# Minibinder mutations against a Xanthomonadales DUF4288 domain-containing protein

Target sequence: MNNFIFHTYMVGRYYPEREDVWEENIRIYKAVSLEAARSRAMVDATADEIVYQTADGYELSWKVYSISLIKELIDDALDGVEVFSRSLLNNEAKSLQRKIEP

Starting binder: MFEGYSEALRERLEELYEEFEENVRKLDRIAEENGWSRELYEELVALNAEYFYLGVKVVVELEGEEFDEEKMAEILEEEVAEYVEEFFSRQ

Structure prediction before any mutation:
């Protein structure tokens, strides 16, 4: 089995509308194939989706925006382990996405 | 590392740095619990540093300020090496 490192963007959208907020993370998956690892990454990201009311009266809805393979590791690592996370402002996330995506 | 930038820019950059430090502390716990090799630990610390570098670059450029790529890369290469040495000196 190989280890697969996945990057996930989550986007938080408000109702009534206000500027989007973002979260990102990196997780490692031990799996028999890239397809199996991607499926597990999507399951975990979907499990992170949540809707709640903010203290100032907005509804905030967190949804999966994208999942991307970063690399495959040869050495063993913990399955499902989050090795990076970061909150971003909307313009920061948009700029980072442009630099990574063609 | 952020001298010369406006107070608001420095505050945002310090938040990114604090998240980077917390991510490394998380890696230390995982690496210790699982007996990670030096090579694996260094690779994942370097990955964290790469994402921090990109975050800082984007934030600085969004403010219209100059981002010194060579200086930041040099600082982070030194920090990665220090993290690796410090972690394995404790083993």
């Amino acid at each position: 089995m190989n280890n697969f490192i996945f990057h996930t963007y989550m986007v938080g959208r408000y109702y009534p509308e206000r500027e989007d907020v973002w979260e990102e993370n990196i997780r490692i998956y031990k799996a028999v194939s890239l397809e199996a690892a991607r499926s597990r990454a999507m399951v975990d990201a979907t499990a992170d989706e949540i809707v709640y009311q903010t203290a100032d009266g907005y509804e905030l809805s967190w949804k999966v925006y994208s999942i991307s393979l970063i690399k495959e590791l040869i050495d063993d690592a913990l399955d499902g382990v989050e090795v990076f996370s970061r909150s971003l402002l909307n313009n920061e996330a948009k700029s980072l996405q442009r630099k990574i995506e063609p | 590392m952020f001298e010369g930038y406006s107070e608001a820019l420095r505050e945002r950059l310090e938040e990114l740095y604090e998240e980077f430090e917390e991510n490394v502390r998380k890696l230390d716990r995982i690496a210790e619990e699982n007996g990670w090799s030096r090579e694996l630990y260094e690779e994942l610390v370097a990955l964290n540093a790469e994402y921090f570098y990109l975050g800082v670059k984007v934030v600085v450029e969004l403010e219209g300020e100059e981002f010194d790529e060579e200086k930041m890369a040099e600082i982070l290469e030194e920090e990665v090496a220090e993290y690796v040495e410090e972690f394995f000196s404790r083993q």

All structures and effects on binding described here were computed, not measured, and may be mistaken.

## Ile51 and Gln58

The first design altered the binder's second helix, with isoleucine in place of Tyr51 and glutamine in place of Val58. Tyr51 had packed against the target's His7, Ile26, Ile70 and Phe84, with its backbone hydrogen-bonded to Arg86. Val58 had rested on the target's Glu92, Ser95, Leu96 and Lys99.

The pair was predicted to diminish binding greatly. No reliable complex emerged, and either mutation could have been responsible.

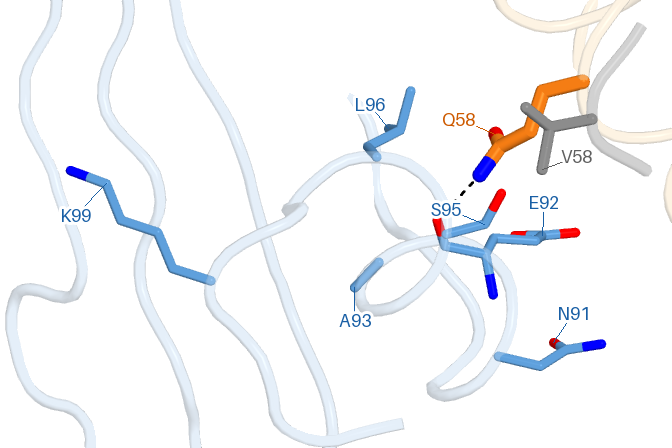
Glutamine in place of Val58 (old side chain gray, new one orange), with target residues in blue, including Glu92, Ser95, Leu96 and Lys99. The close-ups each come from a single predicted structure, whose polar contacts are dashed; the text follows the consensus of the predictions, so the two can differ.

## Gly51

This design had only glycine in place of Tyr51, whose ring lay among the target's strand residues. Predicted binding fell sharply, and the binder could not be placed with confidence. Losing the side chain probably emptied a largely hydrophobic site, and glycine may also have loosened the helix.

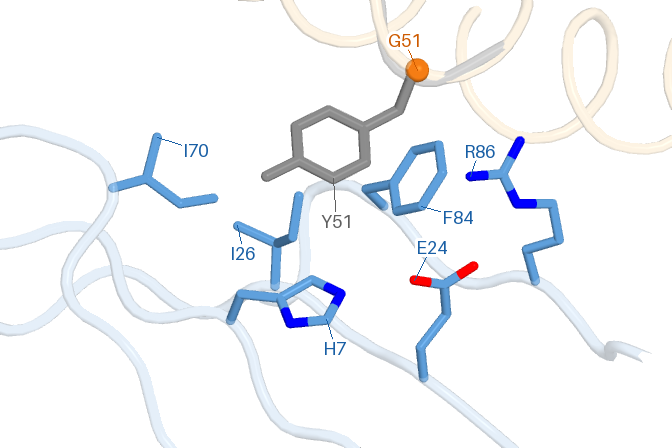
Glycine in place of Tyr51, near the target's His7, Ile26, Ile70 and Phe84.

## Phe43

The second helix received phenylalanine in place of Glu43, which had formed a salt bridge with the target's Lys71 and touched Leu73.

Predicted binding stayed about the same, and the mutation was not kept. The ring packed on the target's Ile5, Lys71 and Leu73, while binder Leu47 lost Ile5. New nonpolar contact may have roughly offset the missing salt bridge.

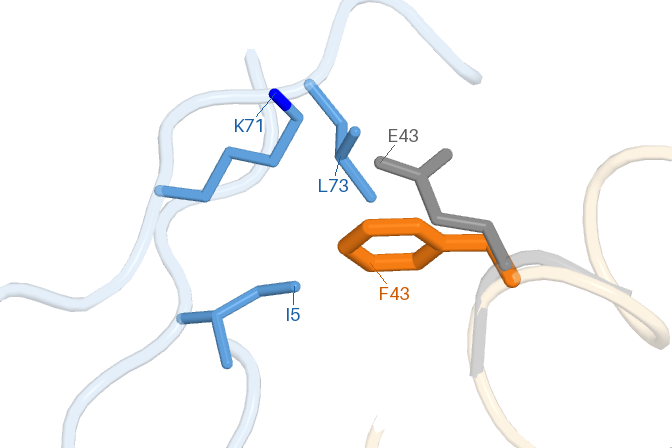
Phenylalanine in place of Glu43, beside the target's Ile5, Lys71 and Leu73.

## Phe51 and Lys62

Next came phenylalanine in place of Tyr51, over the target's strands, and lysine in place of Leu62. That leucine, late in the second helix, had lain against the target's Asn91, Glu92 and Ser95.

Together they were predicted to diminish binding, and the binder's position became uncertain. The cost could have come from losing the tyrosine hydroxyl, from trading leucine's packing for a flexible charged chain, or both.

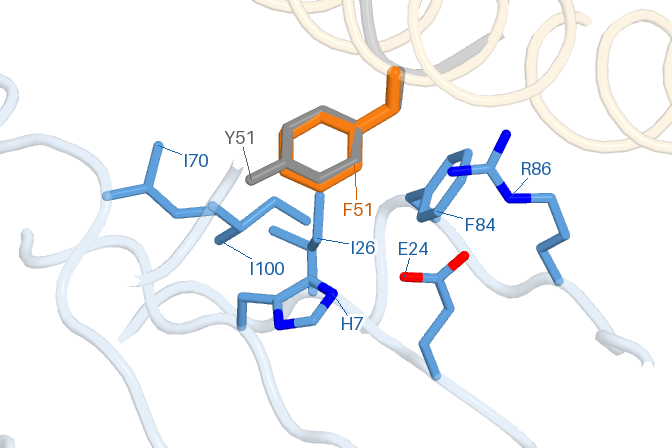
Phenylalanine in place of Tyr51, among the target's His7, Glu24, Ile26, Ile70 and Phe84.

## His37 and Tyr48

The binder took histidine in place of Ser37, a loop residue that grazed the target's Asp75, and tyrosine in place of Asn48. From the second helix, Asn48 had hydrogen-bonded to the backbone of target Val83 and packed on Phe84.

A large loss of binding was predicted, with no dependable structure. Tyrosine may have been too bulky to reproduce that hydrogen bond, though its effect was not separated from the histidine's.

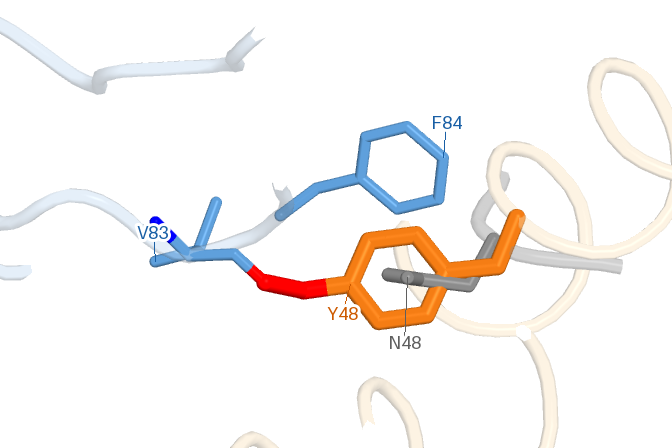
Tyrosine in place of Asn48, next to the target's Val83 and Phe84.

## Trp12 and Glu26

The first helix carried tryptophan in place of Arg12 and glutamate in place of Lys26. Arg12 had formed a salt bridge with the target's Glu92 and a hydrogen bond to its Ser87 backbone, while Lys26 had paired with target Glu82.

Binding was predicted to change little, so the starting binder remained the best design so far. Trp12 packed on the target's Leu89 and Glu92, and Glu26 made no lasting contact. Both salt bridges appeared dispensable here, perhaps because the tryptophan's packing compensated.

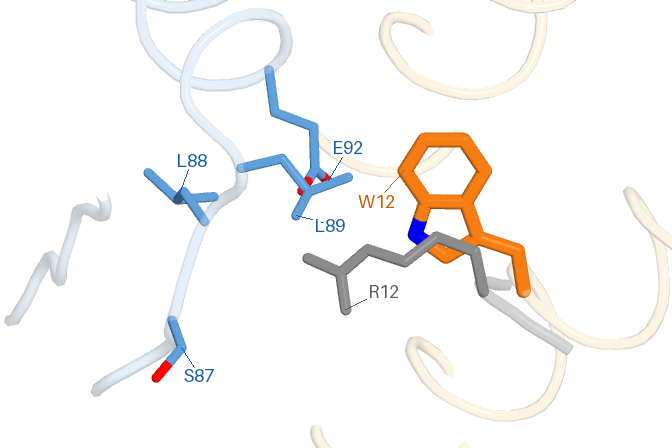
Tryptophan in place of Arg12, near the target's Ser87, Leu89 and Glu92.

## Pro19 and Phe53

This design combined proline in place of Glu19 with phenylalanine in place of Tyr53. Glu19, in the first helix, had touched the target's Arg86 and hydrogen-bonded to its Ser87 backbone. Tyr53, in the second, had no regular contact with the target.

The combination was predicted to boost binding and became the best design so far. Pro19 still touched Arg86, Phe53 stayed clear of the target, and binder Lys26 gained a hydrogen bond to the backbone of target Glu82. These contacts did not readily explain the gain, especially since proline usually strains a helix.

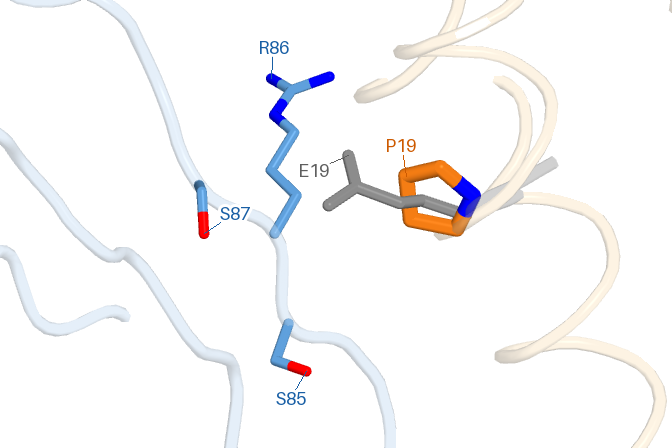
Proline in place of Glu19, alongside the target's Ser85, Arg86 and Ser87.

## Ser44 and Ile59

On that new background, the second helix received serine in place of Leu44 and isoleucine in place of Val59. Leu44 had packed on the target's Ile28, and Val59 on its Glu92.

Modelled binding dropped steeply, leaving no trustworthy arrangement of the chains. Small, polar serine may have uncovered a hydrophobic patch, or the larger isoleucine may have crowded the target's helix.

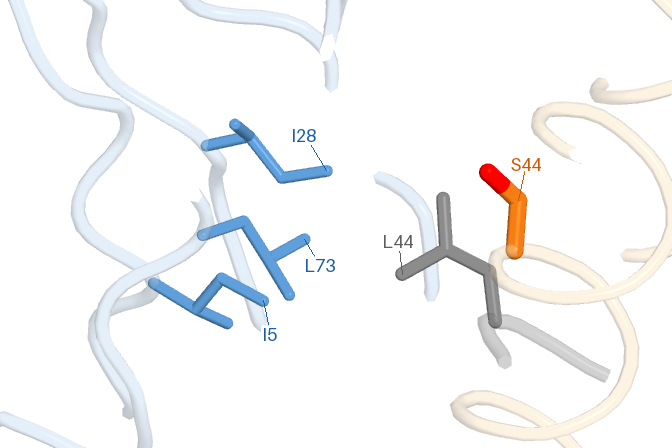
Serine in place of Leu44, near the target's Ile5, Ile28 and Leu73.

## Arg27 and Tyr37

The mutations were arginine in place of Leu27, a first-helix residue resting on the target's Val83, and tyrosine in place of Ser37, the loop residue just within reach of target Asp75.

They were predicted to diminish binding severely, and no clear binding mode remained. A charge against valine was a plausible cause, but a ring at position 37 could also have interfered.

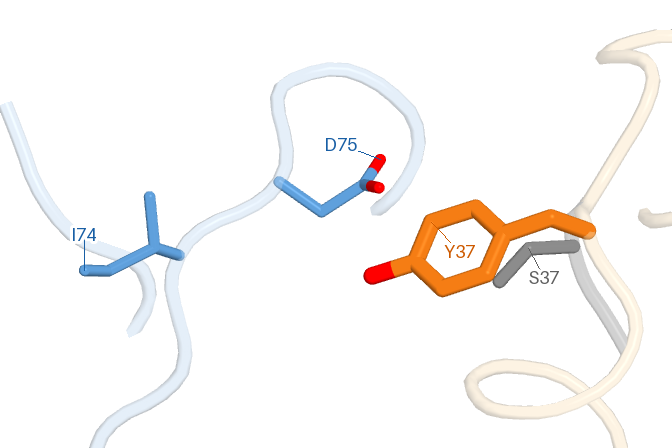
Tyrosine in place of Ser37, by the target's Ile74 and Asp75.

## Ile34 and Val54

Here the binder had isoleucine in place of Asn34, which touched the target's Leu78 from the end of the first helix, and valine in place of Leu54, which brushed target Leu96 from the second.

The predicted effect was to diminish binding. Ile34 packed on the target's Ala77 and Leu78, and Val54 on Leu96, but binder Val58 lost the target's Glu92 and Ser95. That loss may have outweighed the added hydrophobic contact.

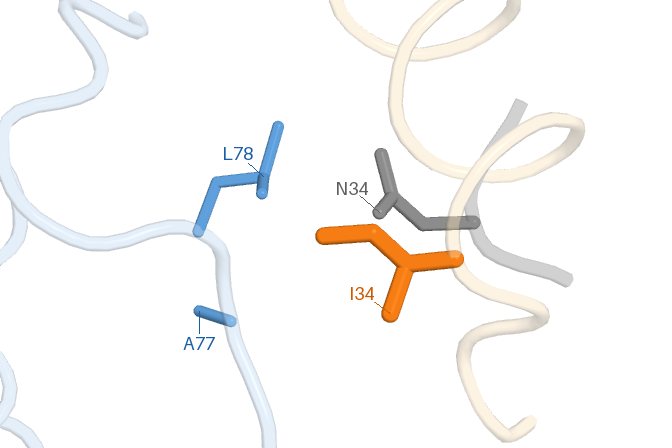
Isoleucine in place of Asn34, beside the target's Ala77 and Leu78.

## Ile26 and Lys40

This design put isoleucine in place of Lys26 and lysine in place of Leu40. Lys26 had held the target's Glu82 through a salt bridge and a hydrogen bond. Leu40, early in the second helix, had leaned on the target's loop at Asp75 and Ala77.

Binding was predicted to diminish greatly, and the complex could not be modelled reliably. Since an earlier design had tolerated losing Lys26, suspicion fell more on the loss of Leu40's packing, although neither mutation was tested alone.

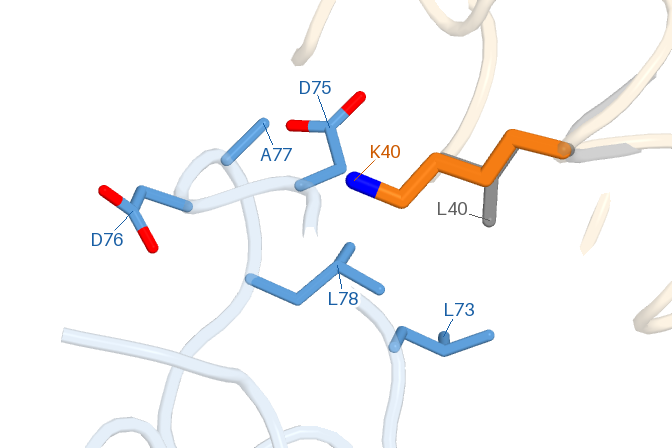
Lysine in place of Leu40, near the target's Leu73, Asp75, Ala77 and Leu78.

## Ala26 and Tyr36

The binder next had alanine in place of Lys26, the partner of target Glu82, and tyrosine in place of Trp36, a loop residue that skimmed the target's Asp76 and Ala77.

This pair was expected to diminish binding. Ala26 no longer reached the target, Tyr36 only brushed its Ala77, Leu78 and Val81, and binder Leu27 lost target Val83. Unlike in the Trp12 design, there was no substantial new packing that might have offset the lost salt bridge.

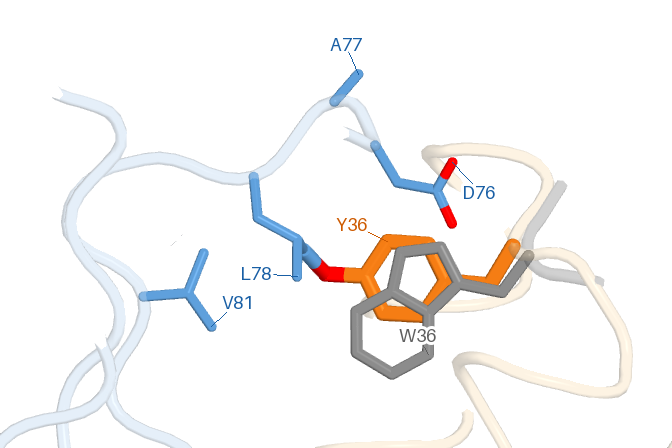
Tyrosine in place of Trp36, near the target's Asp76, Ala77, Leu78 and Val81.

## Ile58

The sole mutation was isoleucine in place of Val58, which nestled against Glu92, Ser95, Leu96 and Lys99 on the target's helix.

One extra carbon was predicted to diminish binding drastically, and no convincing complex formed. The site probably fitted valine closely, which would also be consistent with the earlier result for the design containing the longer glutamine.

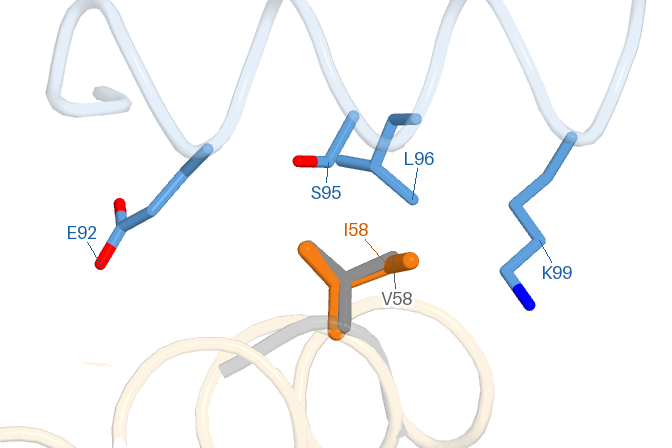
Isoleucine in place of Val58, against the target's Glu92, Ser95, Leu96 and Lys99.

## Lys12 and His51

This design paired lysine in place of Arg12 with histidine in place of Tyr51. Arg12 had been touching the target's Leu89 and forming a salt bridge with Glu92, while Tyr51 had kept its seat on the target's strands.

Predicted binding was far weaker, and the binder's placement was unresolved. Lysine preserved the charge, so the smaller, more polar ring at position 51 was the likelier cause, though it was not isolated.

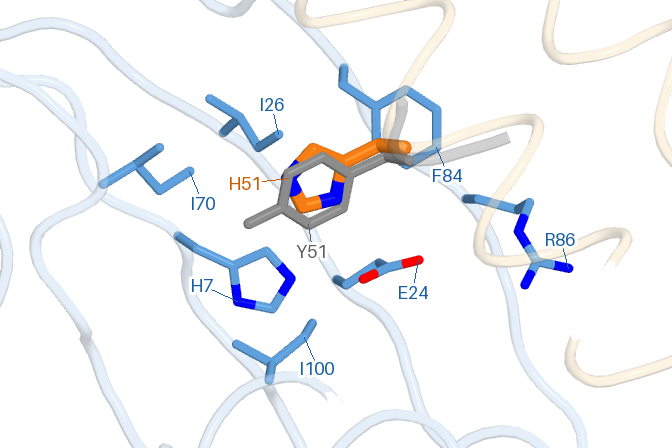
Histidine in place of Tyr51, among the target's His7, Ile26, Ile70 and Phe84.

## Met30 and Val54

The binder carried methionine in place of Ile30, which packed on the target's Val81 from the first helix, and again valine in place of Leu54, at the fringe of target Leu96.

The mutations were predicted to diminish binding. Met30 kept the Val81 contact and Val54 only grazed Leu96, while binder Val58 again lost the target's Glu92 and Ser95. The same loss in both Val54 designs suggested that Leu54 helped to position Val58.

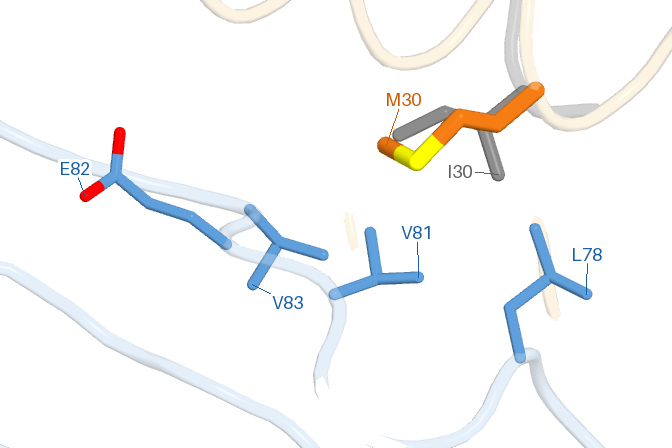
Methionine in place of Ile30, near the target's Leu78, Val81 and Val83.

## Phe16

The first helix received phenylalanine in place of Leu16, which by then made only slight contact with the target's Leu88.

This was predicted to boost binding, and it was carried into the best design so far. The ring packed on the target's Leu88 and Glu92, although binder Pro19 lost its contact with target Arg86. The larger side chain probably filled space that leucine had left open.

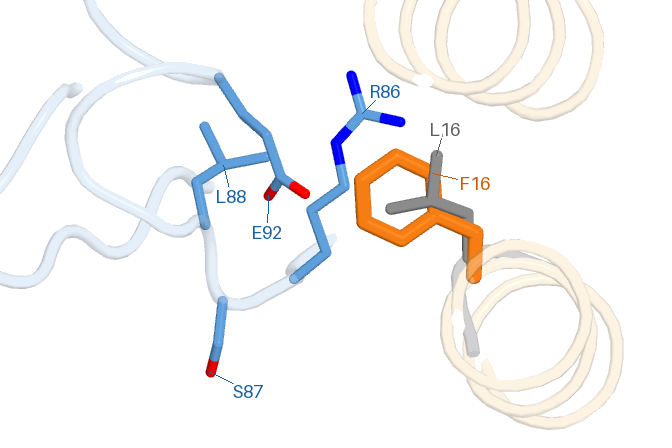
Phenylalanine in place of Leu16, by the target's Arg86, Leu88 and Glu92.

## Phe44 and Asn51

The second helix had phenylalanine in place of Leu44, the neighbor of target Ile28, and asparagine in place of Tyr51, which covered the target's His7, Ile26, Ile70 and Phe84.

A steep fall in binding was predicted, without a credible bound structure. Asparagine probably could not fill the tyrosine's site, in line with the glycine result, and Phe44 may have added crowding.

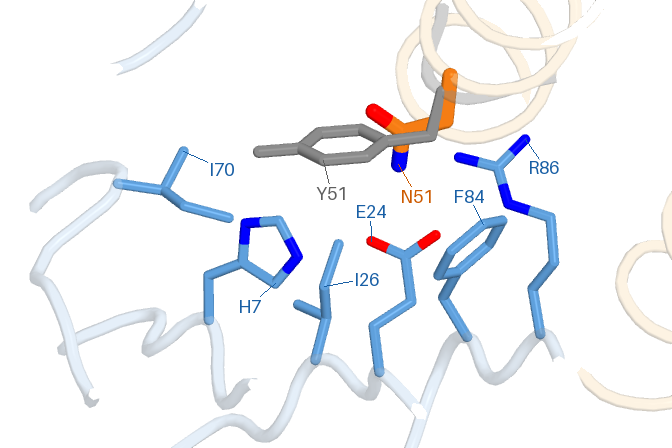
Asparagine in place of Tyr51, near the target's His7, Ile26, Ile70 and Phe84.

## Ala9 and Gln19

Both mutations lay in the first helix: alanine in place of Leu9, which had no persistent target contact, and glutamine in place of Pro19, which now only grazed the target's Ser85.

The pair was predicted to boost binding and became the best design so far. Ala9 stayed off the interface. Gln19 and binder Phe16 packed on target Arg86, and binder Arg12 regained its hydrogen bond to the target's Ser87 backbone, while some other first-helix contacts lapsed. Glutamine may have allowed a more regular helix, but the gain could not be assigned to either mutation.

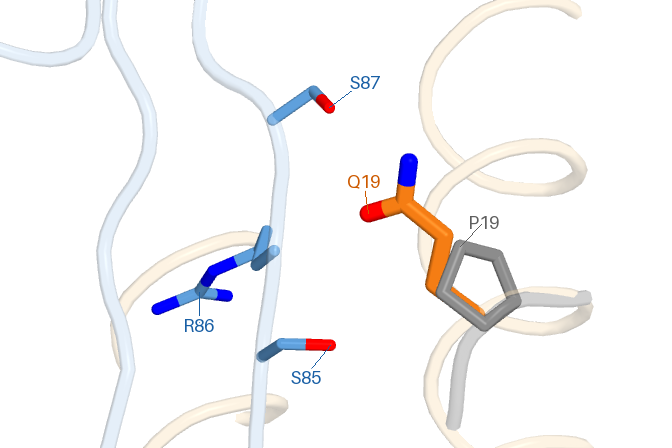
Glutamine in place of Pro19, alongside the target's Ser85, Arg86 and Ser87.

## Lys17 and Glu75

This design had lysine in place of Tyr17, in the binder's first helix, and glutamate in place of Ile75, in its third. Neither original residue had steadily touched the target.

Predicted binding was essentially unchanged, and the mutations were not kept. The new side chains also stayed away from the target, which probably explained the small effect, although binder Leu40 lost contact with target Asp75.

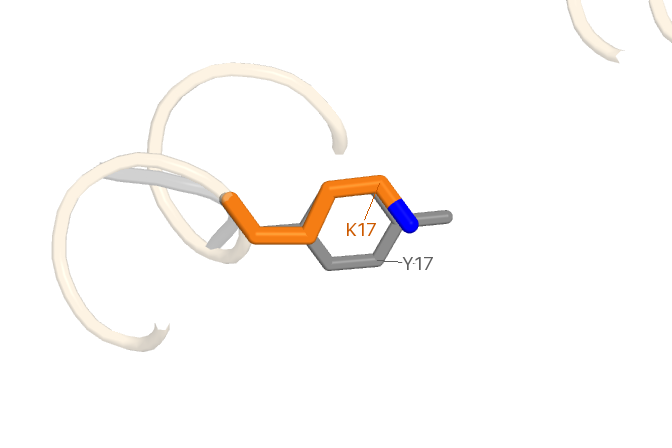
Lysine in place of Tyr17, with no target residue near enough to be drawn.

## The final design

The best design overall had alanine in place of Leu9, phenylalanine in place of Leu16, glutamine in place of Glu19 and phenylalanine in place of Tyr53. It was predicted to bind far better than the starting binder, with a confidently modelled interface.

Final sequence: MFEGYSEAARERLEEFYEQFEENVRKLDRIAEENGWSRELYEELVALNAEYFFLGVKVVVELEGEEFDEEKMAEILEEEVAEYVEEFFSRQ

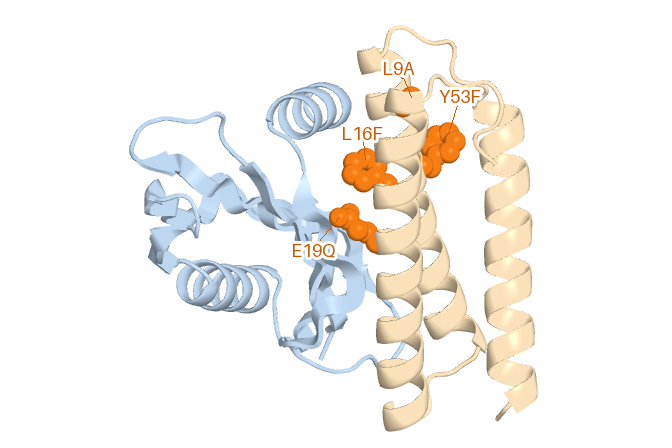
The final complex, with the target pale blue, the binder pale orange and the side chains that differ from the start as orange spheres.

## What the predictions favored

The clearest preferences were for tyrosine at binder position 51, over the target's hydrophobic strand residues, and valine at 58, against its helix. Every design that replaced either was predicted to bind worse. Phenylalanine at 16, reaching target Leu88, was the only gain traced to a single mutation.

Paired mutations gave weaker support for keeping the binder's hydrophobic Leu27, Leu40, Leu44, Leu54 and Leu62, and Asn48 for its hydrogen bond to the target's backbone. Salt bridges from binder positions 12, 26 and 43 seemed replaceable when new packing accompanied their loss, and glutamine was accommodated at 19.

Overall, the predictions favored adding bulk where contact was loose, as at 16. They argued against shrinking Tyr51, enlarging Val58, or putting polar or charged side chains where the binder's leucines packed on the target.